Interviewer: What is the target?

Designer: A CheW domain-containing protein from Gloeomargaritaceae, possibly just one domain of it. The site combines strands, neighbouring loops and short helical stretches.

Interviewer: The target sequence is MVDNSVSLPVPDAPGLEPLAGPPASDAVQGELHLRFRLNTGDELALAATGVQEVIGISPEWITPVPNVPPVVLGAYNFRGQVIWVADLGQFLGFANPLSTSRSEVSVVVVAHEGLTVGLAVDQVVGVDWLDQKGFRPAGPSTAGQAPIILGEWSGQGEGSSRVRLLQPAALLQSGRWIQGTGA

The starting minibinder, our first reference, is SEYTTYITIKDPETGDKYSFYLTVYFDEDGELKLELRPDPDMPYEFDDEFYESIKKQFSFFKGVLAAELAQ

Computed backbone of the complex, before any changes:
Amino acid sequence: MVDNSVSLPVPDAPGLEPLAGPPASDAVQGELHLRFRLNTGDELALAATGVQEVIGISPEWITPVPNVPPVVLGAYNFRGQVIWVADLGQFLGFANPLSTSRSEVSVVVVAHEGLTVGLAVDQVVGVDWLDQKGFRPAGPSTAGQAPIILGEWSGQGEGSSRVRLLQPAALLQSGRWIQGTGA
Amino acid sequence: SEYTTYITIKDPETGDKYSFYLTVYFDEDGELKLELRPDPDMPYEFDDEFYESIKKQFSFFKGVLAAELAQ
């Protein structure tokens, strides 16, 4: 008998520290997630195992590139490799462009099938355990966006706003990258 | 038809500028091609890994680039 289906998502990304350790033995099992906000105040989460790194980038190091989708802020030299940095709020259709007046842009680096991309966000909240029992899967999304948002947690002990789960693989495979060119 | 754009990417650790021309065109077989040519005035050579990363990232937008060229 080797069927021990224990979720073991431990943060591998440098510089990430859990806001709290795993819950006590009587707590609901969860997975570590990176939590972050868009400039609308909307809160999202990614499974920590899907995050390569969280970095702060001065906007001057992001090179705008012509003829790529407008949600792409530009190219960035990440550890000797070029990656795209995209404004996640604009990509999702939720937010106005991130402000360029700040000295640093928070970027969540994700990868899927050999492609690495930086997702620019307004604020990184931290790494936290999210209770899987509180998770409500999303219904069908609007056209062209399924399944980028997998579902949400609402009222995580605060009675406050929801936290929505982002799927990086679906994001990187989305048709939104193509249709957003508006030439 | 084809188009060419000039791109400079800075190394955040050294401040070095990596400048190159990106040319996008359809070849004789109708396949979309991307060519990168370092700026001839740039004083250093590009790392092969750096070049491959650029090709990979731009190839992610191959459909967008093809649509622009067809205009």

How does it sit?

Designer: Its first strand runs past target Trp61 and Thr63, while its helix lies across Val82, Trp84 and Trp177. All structures and binding effects here are computed, not measured, and may be mistaken.

Interviewer: Imagine the binder with Glu49Lys and Val64Lys. How does its affinity compare?

Designer: Much lower, by prediction, with no reliable pose. Glu49 only grazes target Gln81, but Val64 rests against target Ile178, where a charge may be unwelcome. Neither substitution is isolated.

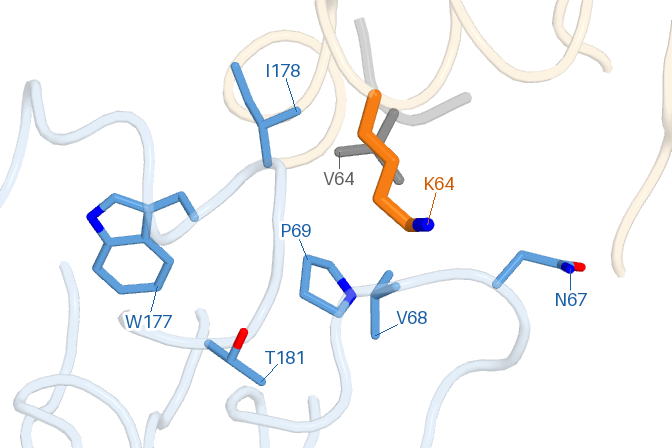
Val64Lys near target Pro69, Trp177 and Ile178, with the old side chain gray, the new orange and target residues blue. Throughout, dashed lines are the polar contacts of just the one model drawn; the text follows the consensus of the predictions, so the two can differ.

Interviewer: Does a design with Asp11Glu and Lys56Glu gain or lose affinity?

Designer: It is predicted to lose heavily, and its placement is uncertain. Asp11 hardly meets the target, whereas Lys56 hydrogen-bonds to the backbone of target Gly114. Glutamate's side chain cannot donate that bond, which may contribute.

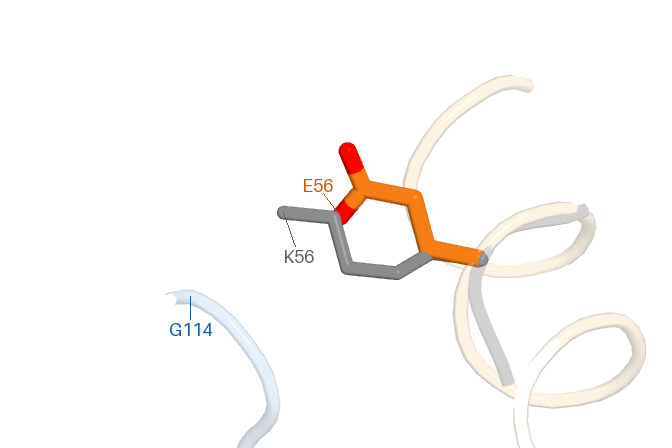
Lys56Glu beside target Gly114.

Interviewer: Weaker or stronger with Asp11Tyr and Ser53Trp?

Designer: Far weaker in the model, without a dependable pose. Ser53 nestles against target Gln81 and Val82, hydrogen-bonding to the latter's backbone. Tryptophan may be too bulky there, though Asp11Tyr could also matter.

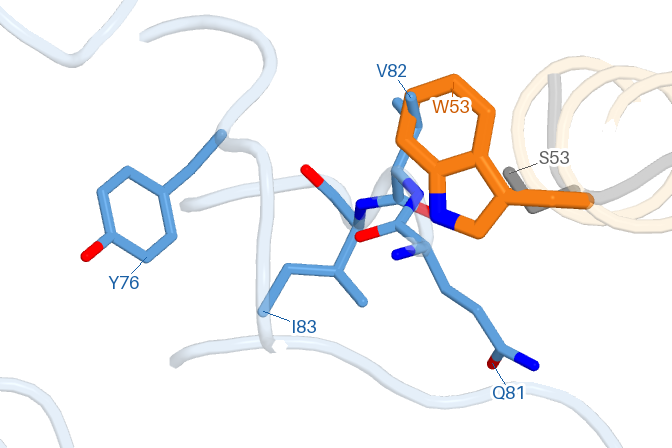
Ser53Trp laid onto the reference pose, near target Gln81, Val82 and Ile83.

Interviewer: Suppose only Thr5Tyr, in the first strand. What happens to affinity?

Designer: Predicted affinity is higher, and this becomes the reference. Threonine scarcely reaches target Pro66. Tyrosine lies against Val65 and Pro66 and hydrogen-bonds to Asn67 and the Pro66 backbone, so reach and a hydroxyl seem to suit this loop. Binder Lys10 also gains a salt bridge to target Glu60.

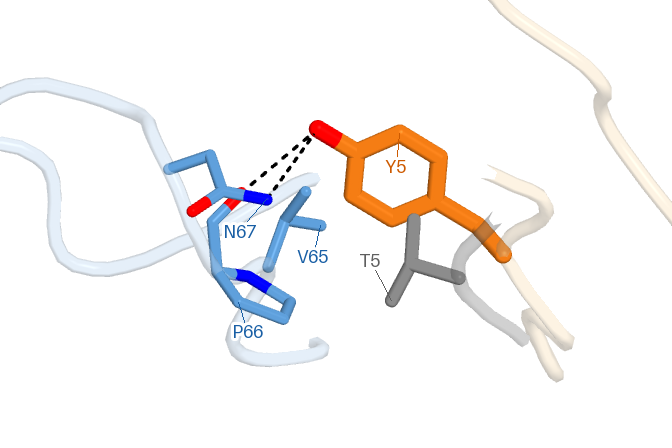
Thr5Tyr beside target Val65, Pro66 and Asn67.

Interviewer: Does Val24Phe, in the second strand, gain or lose?

Designer: It loses a great deal of predicted affinity. Neither residue steadily touches the target, yet binder Tyr5 loses its backbone bond, Lys10 its salt bridge and Phe60 its contact with target Leu172. The ring may disturb the binder's own packing.

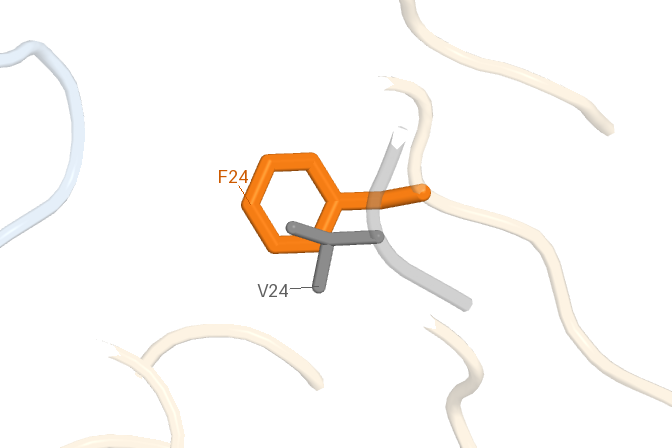
Val24Phe, with no target residue close enough to draw.

Interviewer: Weaker or stronger with Gln57Thr and Phe60Leu?

Designer: Much weaker, as modelled. Gln57 hydrogen-bonds to target Trp84 and Thr116. Threonine picks up a bond to the Val82 backbone but keeps only part of that network. Phe60 covers target Leu115, Leu172 and Trp177, while leucine reaches only Leu115. Both side chains may be too small.

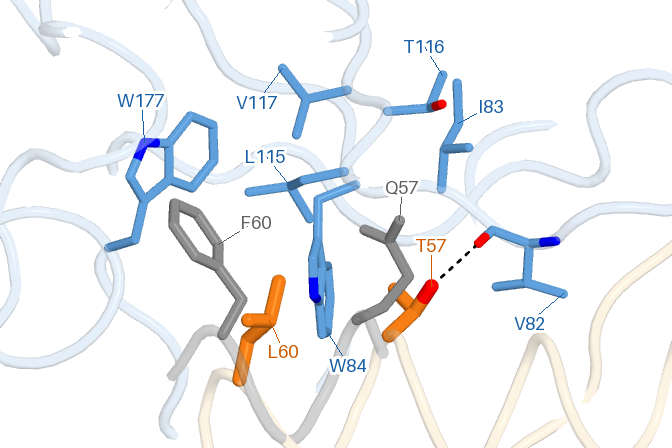
Gln57Thr and Phe60Leu near target Trp84, Leu115, Thr116 and Trp177.

Interviewer: Picture Phe60Asn with Val64Ala. How does affinity compare?

Designer: It is expected to be far lower, and no trustworthy pose emerges. In the reference, Val64 touches target Val68, Pro69 and Ile178. Shrinking it while making position 60 polar probably leaves this hydrophobic surface poorly covered.

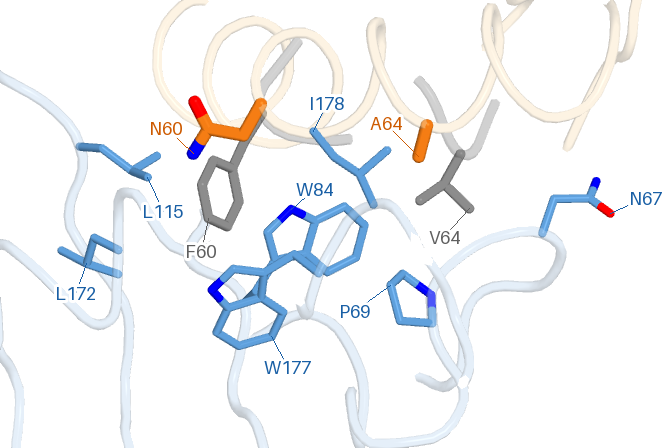
Phe60Asn and Val64Ala laid onto the reference pose, near target Pro69, Leu115, Trp177 and Ile178.

Interviewer: A gain or a loss for Val64Asp with Glu68Asp?

Designer: A large predicted loss, with the pose unresolved. Aspartate at 64 would bring a charge against hydrophobic residues, and shortening binder Glu68 may break its contact with target Asn67.

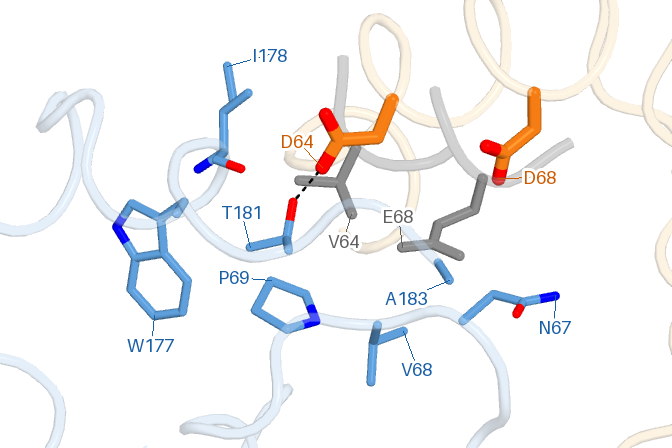
Val64Asp and Glu68Asp near target Asn67, Val68, Pro69 and Ile178.

Interviewer: Weaker or stronger with Tyr5Arg and Phe58Leu?

Designer: Far weaker by computation, and the model cannot place it confidently. Two rings go at once: Tyr5 on the target's Pro66 loop, and Phe58 against target Val65 and Trp84. Either loss could be responsible.

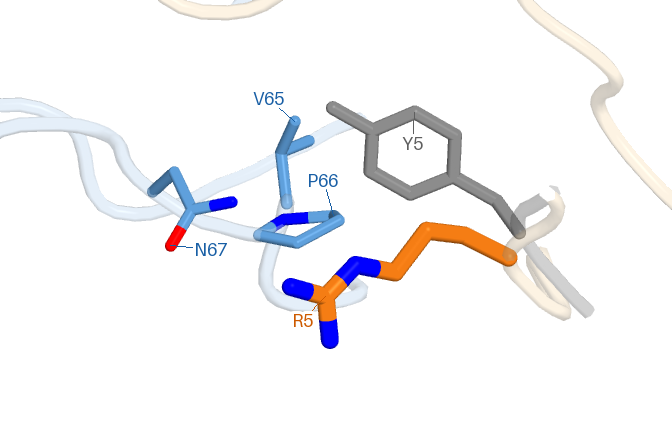
Tyr5Arg beside target Val65, Pro66 and Asn67.

Interviewer: Imagine Pro12Val and Phe50Met. Where does affinity land?

Designer: Far below the reference, in the prediction. Pro12, in a binder loop, touches target Trp61, Tyr76 and Asn77; valine misses Asn77. In the helix, methionine meets target Gly80 instead of Val82. The original rings may fit these surfaces more snugly.

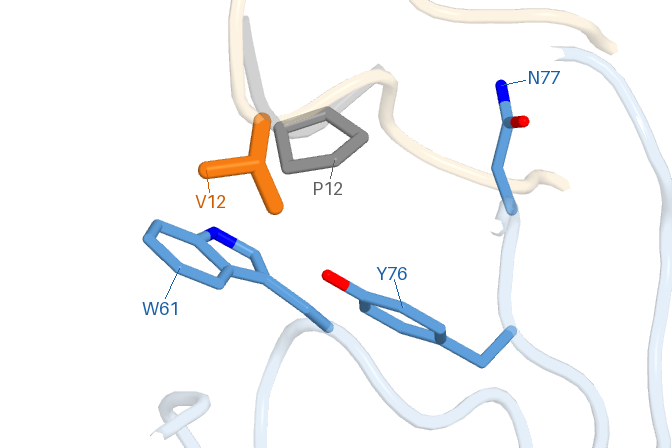
Pro12Val beside target Trp61, Tyr76 and Asn77.

Interviewer: Does Phe60Leu with Phe61Val gain or lose?

Designer: It loses substantially in the model. Leu60 gives up target Leu172. Binder Phe61 spans target Val68, Pro69, Val72, Trp84 and Trp177, and valine no longer reaches Val72 or Trp177. Shrinking both probably underfills the patch.

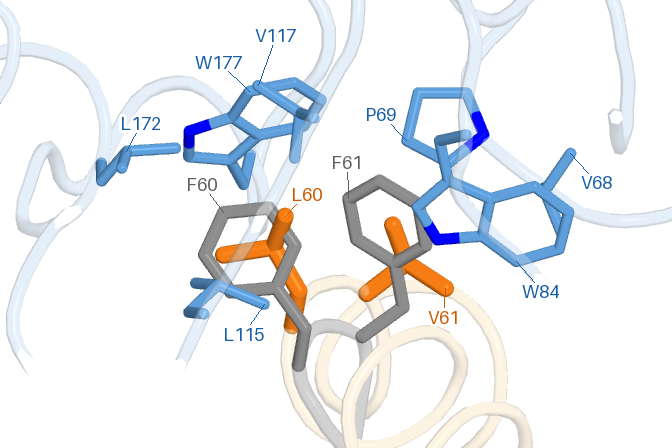
Phe61Val and Phe60Leu near target Val68, Trp84, Leu115 and Trp177.

Interviewer: Weaker or stronger with Pro12Phe and Phe61Trp?

Designer: Predicted to be much weaker, with no convincing pose. Both enlarge residues already in close contact with the target, so crowding is plausible at either position.

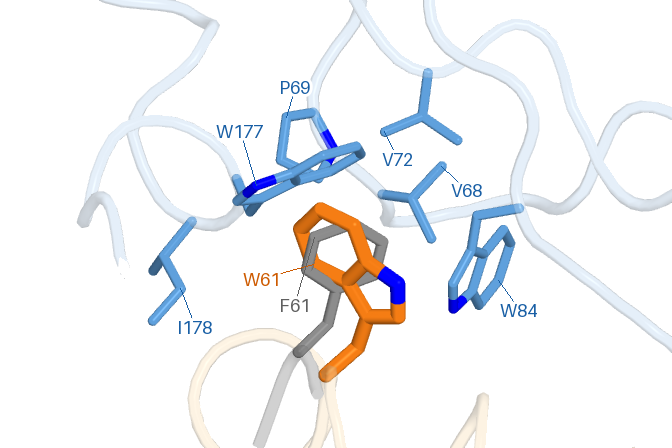
Binder Phe61Trp near target Val68, Val72, Trp84 and Trp177.

Interviewer: Take Tyr3Leu with Val24Leu. How does affinity compare?

Designer: Modelled affinity is higher, making this the reference. Tyr3 only brushes target Pro66 and Asn67, and neither leucine holds a target contact. Binder Phe50 gains target Gly80 and Phe58 gains Ala75, but Tyr5's backbone bond and Lys10's salt bridge disappear. The contacts don't explain the gain. Perhaps leucine suits the fold at 24 where phenylalanine doesn't.

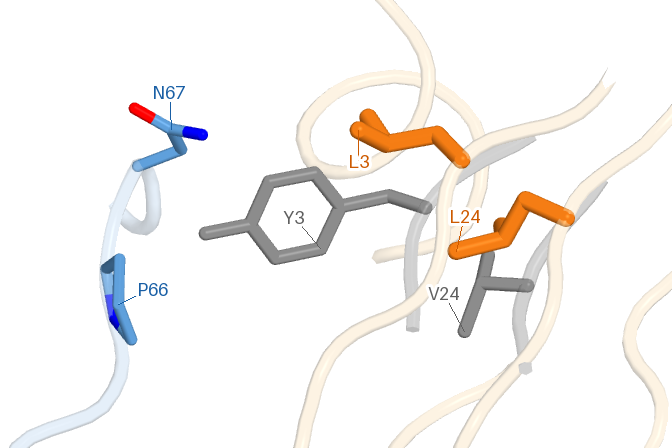
Tyr3Leu and Val24Leu, with target Pro66 and Asn67.

Interviewer: Does Phe61Leu with Gly63Pro gain or lose?

Designer: It gains predicted affinity and becomes the reference. Leucine gives up target Pro69 and Val72 but, unlike valine, keeps Trp177 as well as Val68 and Trp84. Proline reaches target Ile178, where glycine had no steady contact. That added surface may help, although proline often strains helices and neither substitution appears alone.

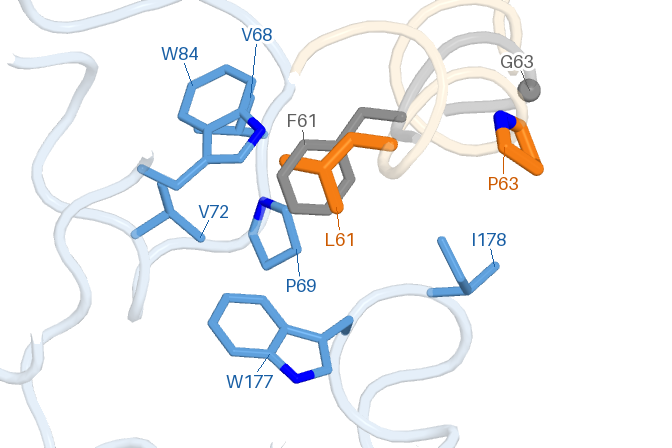
Phe61Leu and Gly63Pro near target Val68, Trp84, Trp177 and Ile178.

Interviewer: Weaker or stronger with Asp11Phe and Glu68Ser?

Designer: Far weaker, by prediction. Phe11 settles against target Asn77, while Ser68 loses a faint contact with Asn67. Binder Lys10, Phe50 and Ser53 lose packing on target Trp61, Asn77 and Val82, respectively, so the new ring may displace its neighbours.

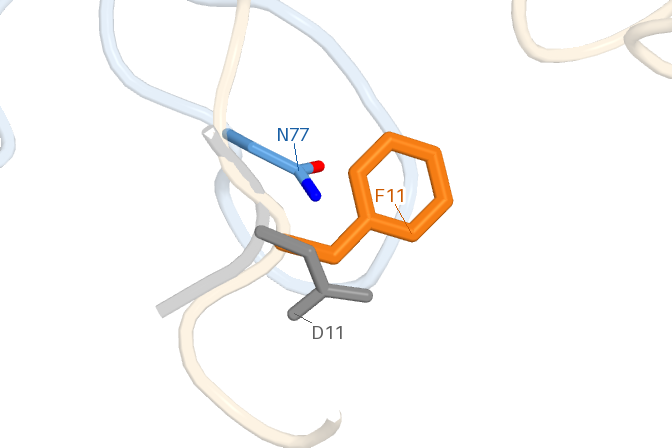
Asp11Phe beside target Asn77.

Interviewer: Which design comes out best?

Designer: The one carrying Tyr3Leu, Thr5Tyr, Val24Leu, Phe61Leu and Gly63Pro. It is predicted to bind far better than the start, with a confidently modelled interface.

Its sequence is SELTYYITIKDPETGDKYSFYLTLYFDEDGELKLELRPDPDMPYEFDDEFYESIKKQFSFLKPVLAAELAQ

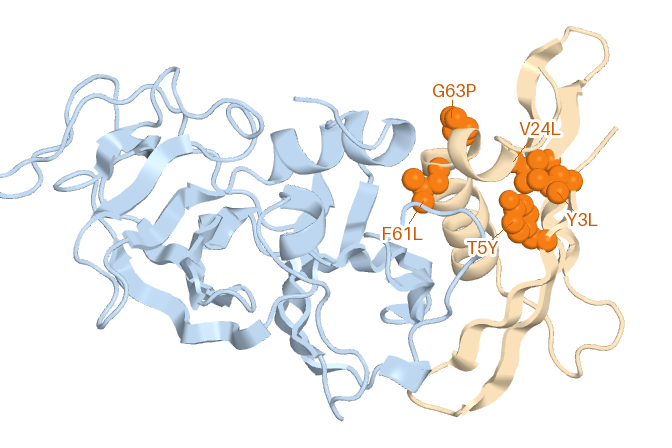
The final complex, with the target pale blue, the binder pale orange and changed side chains as orange spheres.

Interviewer: What does this target want from a binder?

Designer: The predictions favor a hydrophobic helix face over target Val68, Trp84, Leu115, Trp177 and Ile178: phenylalanine at binder positions 58 and 60, leucine at 61 paired with proline at 63, and valine at 64. Alongside, Phe50 and Ile54 cover target Val82, while small Ser53, Lys56 and long Gln57 bond to the target's backbone. On the strand side, they favor Tyr5 at target Pro66 and Asn67, Thr8's backbone bond to target Thr63, and compact Pro12 against target Trp61.

They disfavor charge at 64, smaller side chains at 57 and 60, and large rings at 11, 12, 24 and 53. Apart from position 24, those warnings come from paired substitutions, so each is tentative.